# Shaping an antibody against a fungal lectin domain

A phenylalanine stands out from a loop on the ricin B-type lectin domain of probable alpha-galactosidase A from Aspergillus fumigatus. The surface around it is our target, and the binder is an antibody Fv. All structures and outcomes here come from computation, not experiment.

Target sequence: CSTVIPTGIVFNTASGNCLTDENGERVGFEACRGSETQIWQVSELGYLRPLSRTSHCLTGGSQASVQLCTEQKNQQWAYAITGILKNEHTEMCLTEGTGISQCGFERDSQVFGLPSGVDIKP

Starting design: VH: QVQLQQSGPRLVRPSQTLSLTCAISGDSLSSRGVLASWIRQSPSRGLEWLGRTSFRPYGKDDYAVSVKSRITVNPDTSRNQFTLQLNSVTPEDTALYYCARDDLASLIPPNVFYYWGQGTLVTVSS VL: QSALTQPASVSGSPGQSITISCTGTSSDVGSLLLVSWYQQHPDKAPKVLLYEVSKRPSGVSSRFSGSKSGNTASLTISGLQAEDQADYHCSSLDESESTVFGGGTKLTVL

In silico complex, binder last:
Amino acid sequence: CSTVIPTGIVFNTASGNCLTDENGERVGFEACRGSETQIWQVSELGYLRPLSRTSHCLTGGSQASVQLCTEQKNQQWAYAITGILKNEHTEMCLTEGTGISQCGFERDSQVFGLPSGVDIKP
Amino acid sequence: QVQLQQSGPRLVRPSQTLSLTCAISGDSLSSRGVLASWIRQSPSRGLEWLGRTSFRPYGKDDYAVSVKSRITVNPDTSRNQFTLQLNSVTPEDTALYYCARDDLASLIPPNVFYYWGQGTLVTVSS
Amino acid sequence: QSALTQPASVSGSPGQSITISCTGTSSDVGSLLLVSWYQQHPDKAPKVLLYEVSKRPSGVSSRFSGSKSGNTASLTISGLQAEDQADYHCSSLDESESTVFGGGTKLTVL
């Protein structure tokens, strides 16, 4: 069987903005345009790689960033049925506006749609 | 059941402002992300997305390059409505105008127009 | 000019399968990973059939399927029926216009 890597936009369900690879190590949310800076490959292990820089991974720390992939836990993200993306190292959630914040399933800024085929983690 | 009901004039003179209203019913807009768009259709240009607005403070408005200098799309959360204003119209703005919205809460992407109004044929002539 | 090119018309007989193409004609249309398809009967608003190339919203028949190869997306209608006679539009994200539509394809059921 061939393996298809889920690929597409990551969008906030309240704002409709797309996760965007920005200059340097920055990542943010911008209007969805479908450029390679907004198209993400989501690996089975939860690494998110933008098509603009496929050697780089969405990285969690004190802030969200895009850094060279190291395959460490701070670059692994769990997508829950609630729509949150939780960093496996920090245990915090991707958040529009602040980048990373404590997970709160009632916050509009932390609920995302991901490409079809992405595994749901408990 | 979500429904979009359009209203507004069907004849507008050149150089005036075309104003249309789209009323949304059938669910709660204030608690959900909603991007609301206007799309027009003519025989010569087919379907044309014009612009969108958000019912949320952090949402971003966006407009098609071809009309960006002349268009405003405004939400009115208190009335569950949004409006199109297109300034300085010419006969080339004659078209069937639709309002449409997304369904982001169902995890359908923002560029997918899931709900549509009935359409309003607007003629621009003197 | 649309950045997405569709054939002006296609035709098929009941029970057959037909395919409608949608080809990106501008570098701004991206990879077509986000293509949507709409069905429009006369005097009616469009209705979404597929999004993200191949995903069907609830209530859309599995006779409608989608695929892409390179810069061309395809809508396939299997088991063609009389009520499939309609106009079909593709759309995608575009870096300069945000959302673009193809020119549309008129499907005639013979």

Numbering runs sequentially along each chain, without an antibody scheme. Antibody residues are marked heavy or light.

Initially, heavy Leu104, Pro109 and Pro110 of CDR-H3 gather around that phenylalanine, target Phe11. Heavy Arg56 and Asp62 form salt bridges with target Asp108 and Arg33, respectively.

## Heavy Phe104 and Gly109

Would phenylalanine in place of heavy Leu104, with glycine in place of heavy Pro109, be a gain or a loss for binding? A predicted loss.

Heavy Phe104 gives up leucine's contacts with target Phe11 and Thr13, the glycine only grazes target Ile9 and Phe11, and the antibody shifts. Either added bulk or a looser loop could be responsible. The starting design remains the current lead.

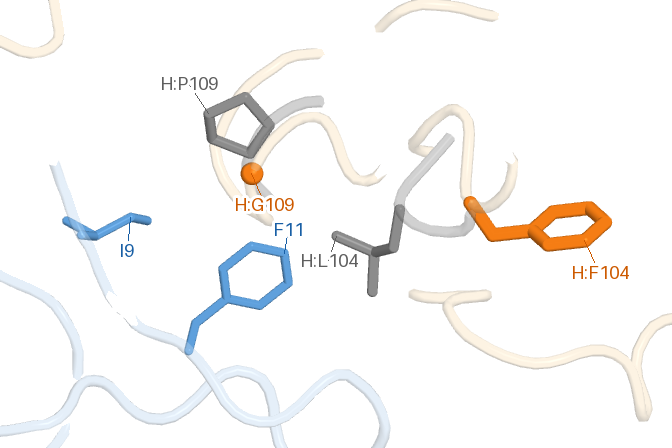
Heavy Phe104 and Gly109 (orange) replace leucine and proline (gray) near target Ile9 and Phe11 (blue), with the old binder overlaid on the new pose. Dashes in these pictures mark polar contacts in a single prediction; some don't hold up in repeat predictions, and the text doesn't count them.

## Heavy Leu109 and light Val94

What happens to complex formation with leucine in place of heavy Pro109 and valine in place of light Asp94? It is predicted to be disfavoured.

The leucine keeps target Phe11 and reaches Ile9, while the valine's backbone hydrogen-bonds to target Arg33. However, neighbouring CDR-L3 residues lose packing along target Arg33 to Ser35. That loss, or the loss of proline's rigidity, may outweigh the additions.

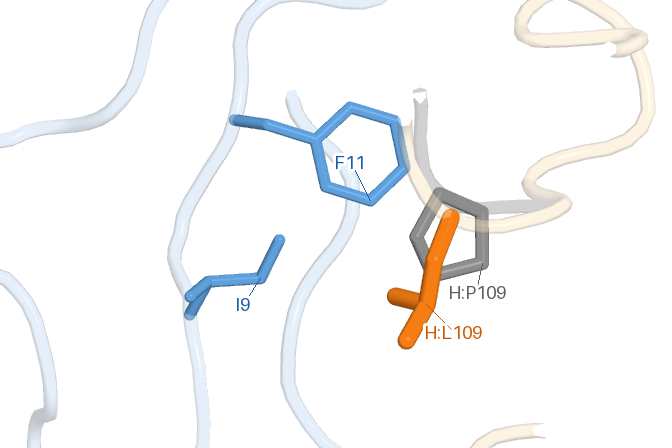
Leucine in place of heavy Pro109, beside target Ile9 and Phe11.

## Heavy Tyr104 and light Phe34

Is a design with tyrosine in place of heavy Leu104 and phenylalanine in place of light Leu34 a stronger or weaker binder than the current lead? Far weaker, by prediction.

The heavy leucine lay against target Phe11 and Thr13, the light one against target Ile9. With both enlarged, the antibody cannot be placed reliably, so crowding is only a guess.

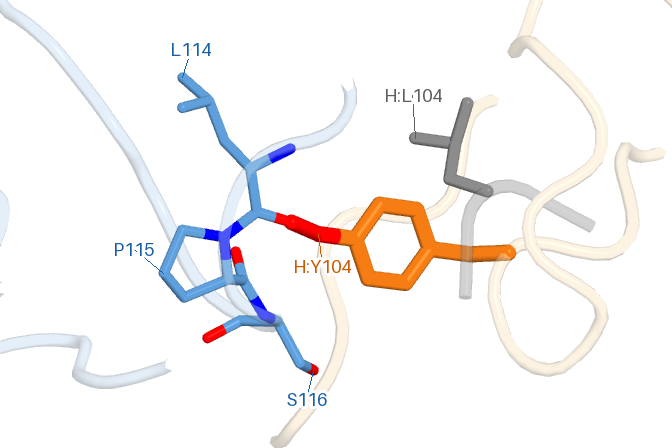
Tyrosine in place of heavy Leu104, with target Leu114, Pro115 and Ser116 and the old binder overlaid on the new pose.

## Heavy Asp58 and light Gly98

Would aspartate in place of heavy Tyr58 and glycine in place of light Ser98 bring a gain or a loss in binding? A computed gain, making this the current lead.

In CDR-H2, the tyrosine only brushed target Asn17. Aspartate hydrogen-bonds to it through the backbone and settles against target Ser15. The glycine sheds faint contacts with target Cys32 and Arg33. A closer CDR-H2 fit is plausible, though either substitution may contribute.

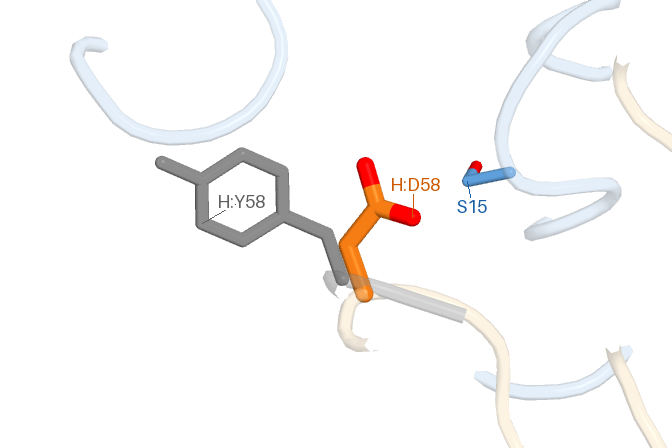
Aspartate in place of heavy Tyr58, beside target Ser15.

## Heavy Asn58 and Gly107

How does complex formation respond to asparagine in place of heavy Asp58 and glycine in place of heavy Leu107? It is predicted to be essentially unaffected, and the current lead stays.

Asparagine holds target Ser15 and Asn17 more loosely, while glycine removes a CDR-H3 side chain that only skimmed the target. A new hydrogen bond from heavy Lys60 to the backbone of target Phe29 may compensate.

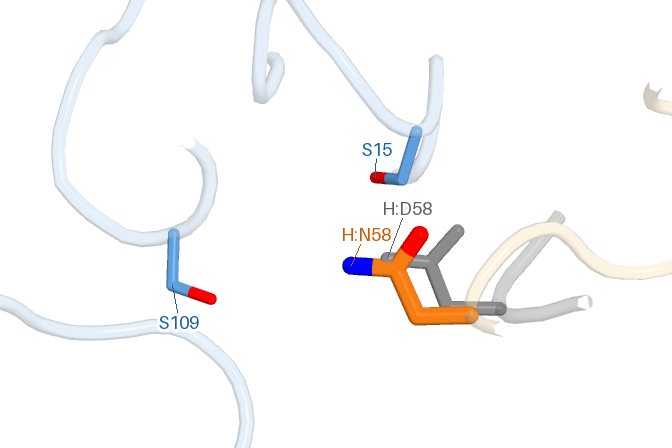
Asparagine in place of heavy Asp58, near target Ser15 and Ser109.

## Heavy Gly58 and Gly109

With glycine in place of both heavy Asp58 and Pro109, is the binder stronger or weaker? Weaker, as modelled.

The backbone bond to target Asn17 survives, but packing against target Ser15 disappears and contact with target Phe11 fades. Glycines offer little surface and add flexibility, which could cost either loop its fit.

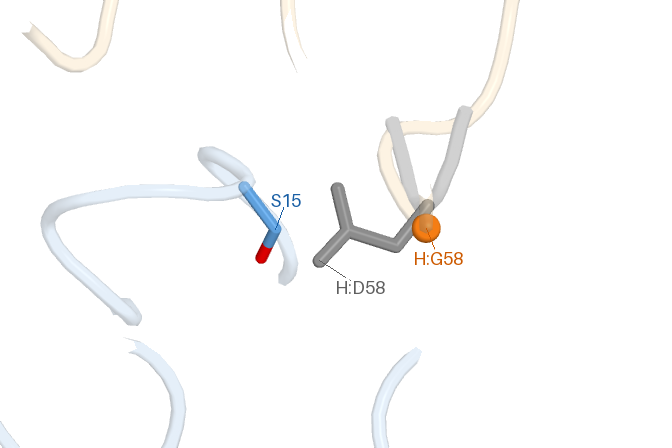
Glycine in place of heavy Asp58, near target Ser15.

## Heavy Tyr58 and light Glu33

Would binding gain or lose from tyrosine in place of heavy Asp58 and glutamate in place of light Leu33? It is expected to lose.

Tyrosine keeps the contacts with target Ser15 and Asn17 and adds Glu96. Glutamate still meets target Thr7, but puts a charge where a hydrophobic group sat. Light Leu93 also leaves target Cys32. The contacts do not single out a cause.

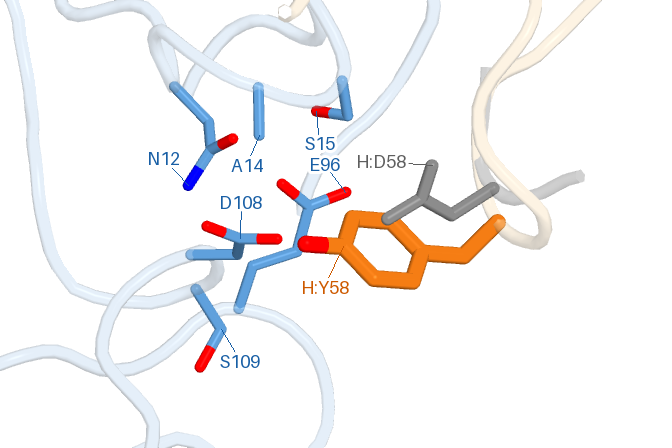
Tyrosine in place of heavy Asp58, among target residues including Ser15, Glu96 and Asp108.

## Heavy Met52

What does methionine in place of heavy Arg52 do to complex formation? It is predicted to favour it slightly, giving a new current lead.

This CDR-H2 arginine only grazed target Ala31 and Cys32, and methionine makes no lasting contact. The small benefit may be indirect, since heavy Arg56 now rests against target Asp108.

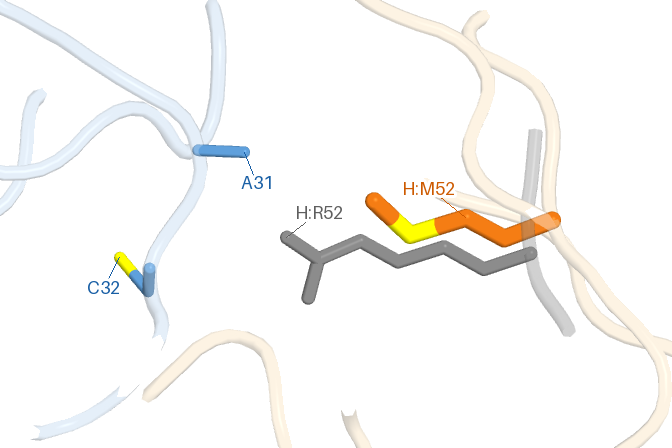
Methionine in place of heavy Arg52, near target Ala31 and Cys32.

## Heavy His60

Does histidine in place of heavy Lys60 make a stronger or weaker binder? Neither: it is predicted to be on par with the current lead, which stays.

The lysine lay against target Asn17, which the shorter histidine scarcely reaches. That contact seems to contribute little.

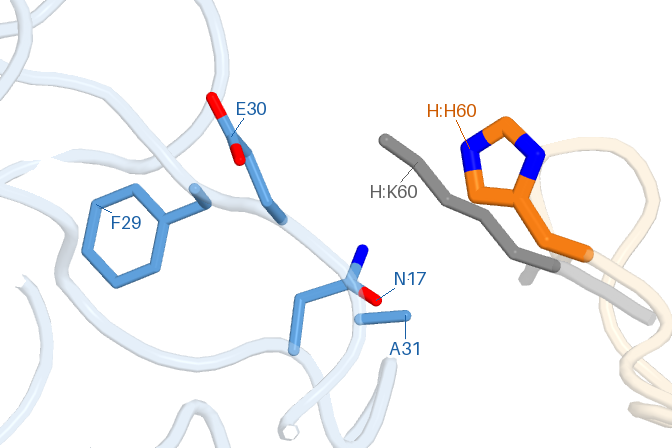
Histidine in place of heavy Lys60, with target Asn17, Phe29, Glu30 and Ala31.

## Heavy Thr33 and Leu108

Is threonine in place of heavy Gly33, with leucine in place of heavy Ile108, a gain or a loss for binding? A modelled loss.

The CDR-H1 threonine adds packing against target Ala14 and Ser15 and a hydrogen bond to the former's backbone. Leucine, like isoleucine, only brushes target Phe11. Meanwhile heavy Asp58 comes close to target Glu96, and their repulsion may outweigh the new contacts.

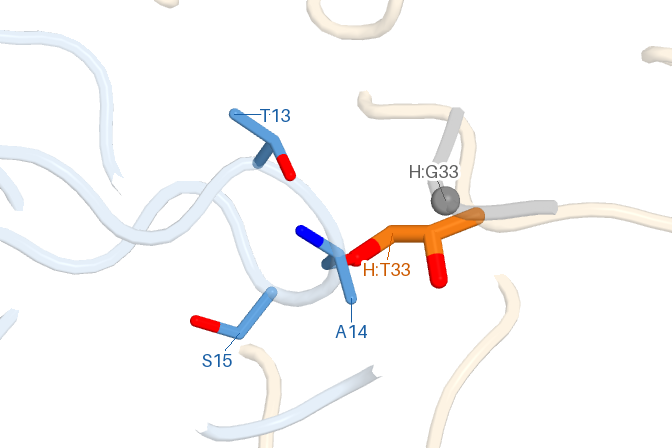
Threonine in place of heavy Gly33, beside target Thr13, Ala14 and Ser15.

## Light Asn55 and Ser95

How does complex formation fare with asparagine in place of light Lys55 and serine in place of light Glu95? It is predicted to be slightly favoured, and both are carried forward.

In CDR-L2, asparagine turns simple contact with target Ser116 into a hydrogen bond, although light Glu52 loses its own bond there. The new serine preserves the backbone bond to target Arg33 and contact with target Ser35, suggesting that glutamate's charge is dispensable.

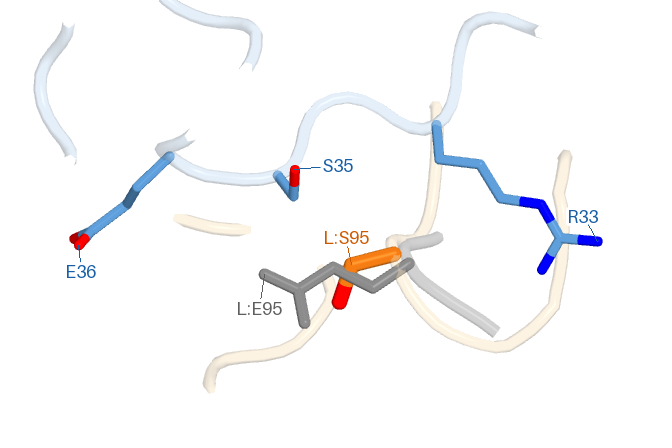
Serine in place of light Glu95, beside target Arg33, Ser35 and Glu36.

## Heavy Tyr60 and Phe109

Is the binder stronger or weaker with tyrosine in place of heavy Lys60 and phenylalanine in place of heavy Pro109? Far weaker, in the prediction.

Tyrosine retains lysine's contacts and bonds to the backbone of target Phe29, while phenylalanine covers target Ile9 as well as Phe11. These contacts do not explain the result. Proline may support a loop shape that glycine, leucine and phenylalanine cannot.

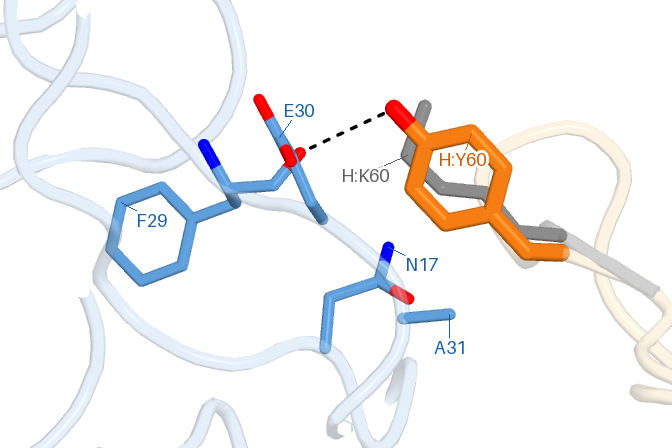
Tyrosine in place of heavy Lys60, with target Asn17, Phe29, Glu30 and Ala31.

## Heavy Ser35 and light Ser34

Would serine in place of both heavy Leu35 and light Leu34 be a gain or a loss for binding? Neither one, as computed, so the leucines stay.

The heavy chain loosens against target Gly16, and the light serine lets go of target Ile9 and Ile39. A new salt bridge between heavy Arg32 and target Asp108 may help offset this.

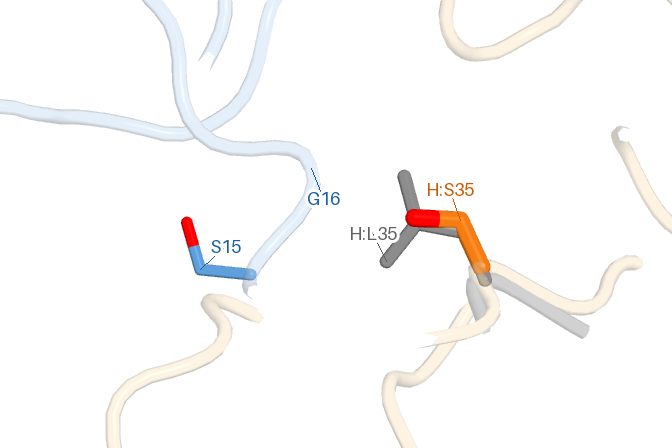
Serine in place of heavy Leu35, near target Ser15 and Gly16.

## Heavy Tyr56 and light Trp96

What follows for complex formation from tyrosine in place of heavy Arg56 and tryptophan in place of light Ser96? Little change is predicted, and neither is kept.

Tyrosine extends contact from target Ala14 to Ser15 and Asp108. Tryptophan retains serine's hydrogen bond to target Arg33, which uses the antibody's backbone and so may tolerate different side chains.

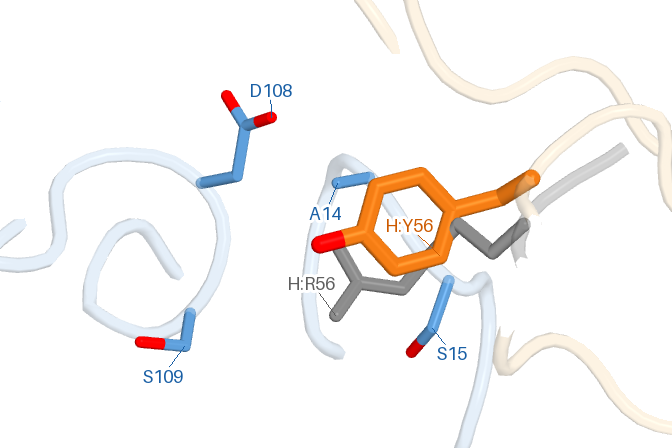
Tyrosine in place of heavy Arg56, with target Ala14, Ser15, Asp108 and Ser109.

## Heavy Arg52 and Phe107

Do arginine in place of heavy Met52 and phenylalanine in place of heavy Leu107 give a stronger or weaker binder? Stronger, by prediction, and this becomes the current lead.

Where leucine merely skimmed the surface, the ring nestles against target Thr13, Gly83, Val111, Phe112 and Gly113, apparently filling a shallow hollow. The restored arginine now hydrogen-bonds to the backbone of target Cys32, so both substitutions may help.

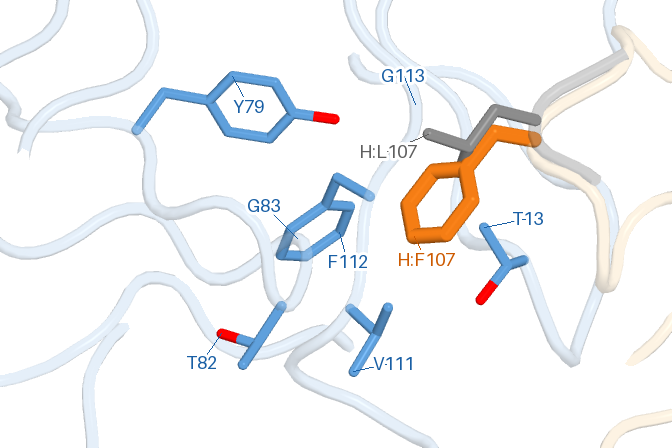
Phenylalanine in place of heavy Leu107, among target residues including Thr13, Gly83, Val111, Phe112 and Gly113.

## Heavy Pro107

Would proline in place of heavy Phe107 be a gain or a loss for binding? A predicted loss.

Proline touches target Phe11 and Gly113 but abandons the rest of the ring's patch. As the only substitution, it supports the inference that broad packing here matters.

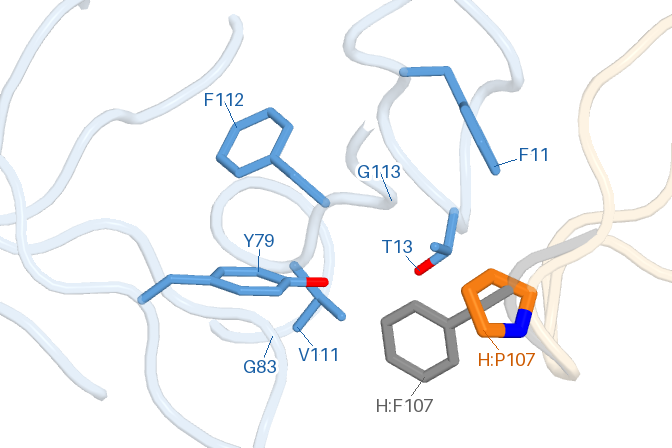
Proline in place of heavy Phe107, among target residues including Phe11, Thr13, Val111 and Gly113.

## Light Trp94 and Gln97

How is complex formation affected by tryptophan in place of light Asp94 and glutamine in place of light Glu97? It is predicted to stay about the same, so the current lead stands.

Both acids only brushed target Arg33, and glutamine drifts out of contact. Tryptophan gains a backbone bond to that arginine while light Ser96 loses one, perhaps an even trade.

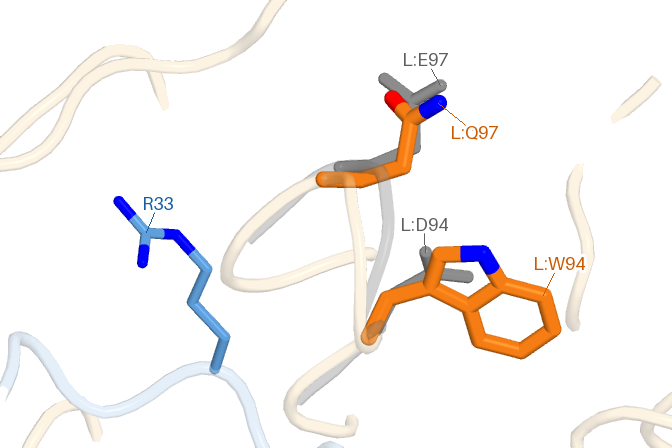
Tryptophan and glutamine in place of light Asp94 and Glu97, near target Arg33.

## What this target wants from a binder

The best design carries heavy Asp58 and Phe107 with light Asn55, Ser95 and Gly98, and is predicted to bind far better than the start.

Final design: VH: QVQLQQSGPRLVRPSQTLSLTCAISGDSLSSRGVLASWIRQSPSRGLEWLGRTSFRPDGKDDYAVSVKSRITVNPDTSRNQFTLQLNSVTPEDTALYYCARDDLASFIPPNVFYYWGQGTLVTVSS VL: QSALTQPASVSGSPGQSITISCTGTSSDVGSLLLVSWYQQHPDKAPKVLLYEVSNRPSGVSSRFSGSKSGNTASLTISGLQAEDQADYHCSSLDSSEGTVFGGGTKLTVL

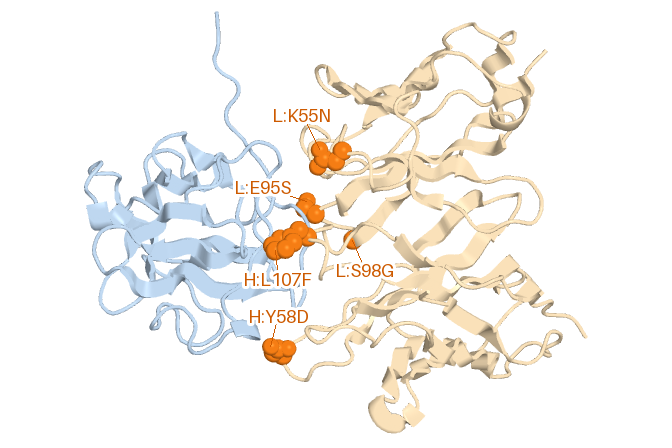
The final complex, with the target pale blue, the binder pale orange and side chains that differ from the start as orange spheres.

The predictions favour a hydrophobic CDR-H3, with heavy Leu104, Pro109 and Pro110 around target Phe11 and an aromatic ring at heavy 107 against target Val111 to Gly113. They argue against shrinking that ring, enlarging heavy Leu104 or replacing heavy Pro109, although the last two changes always come paired with another substitution.

Around this centre, they favour compact polar residues: heavy Asp58 beside target Ser15, light Asn55 at target Ser116 and light Ser95 at target Ser35, none tested alone. Target Arg33 is held by heavy Asp62 and the CDR-L3 backbone, where designs with bulkier side chains show no predicted benefit. Bringing an acid too close to target Glu96 may also be worth avoiding, and extra contacts alone are no assurance of a better predicted binder.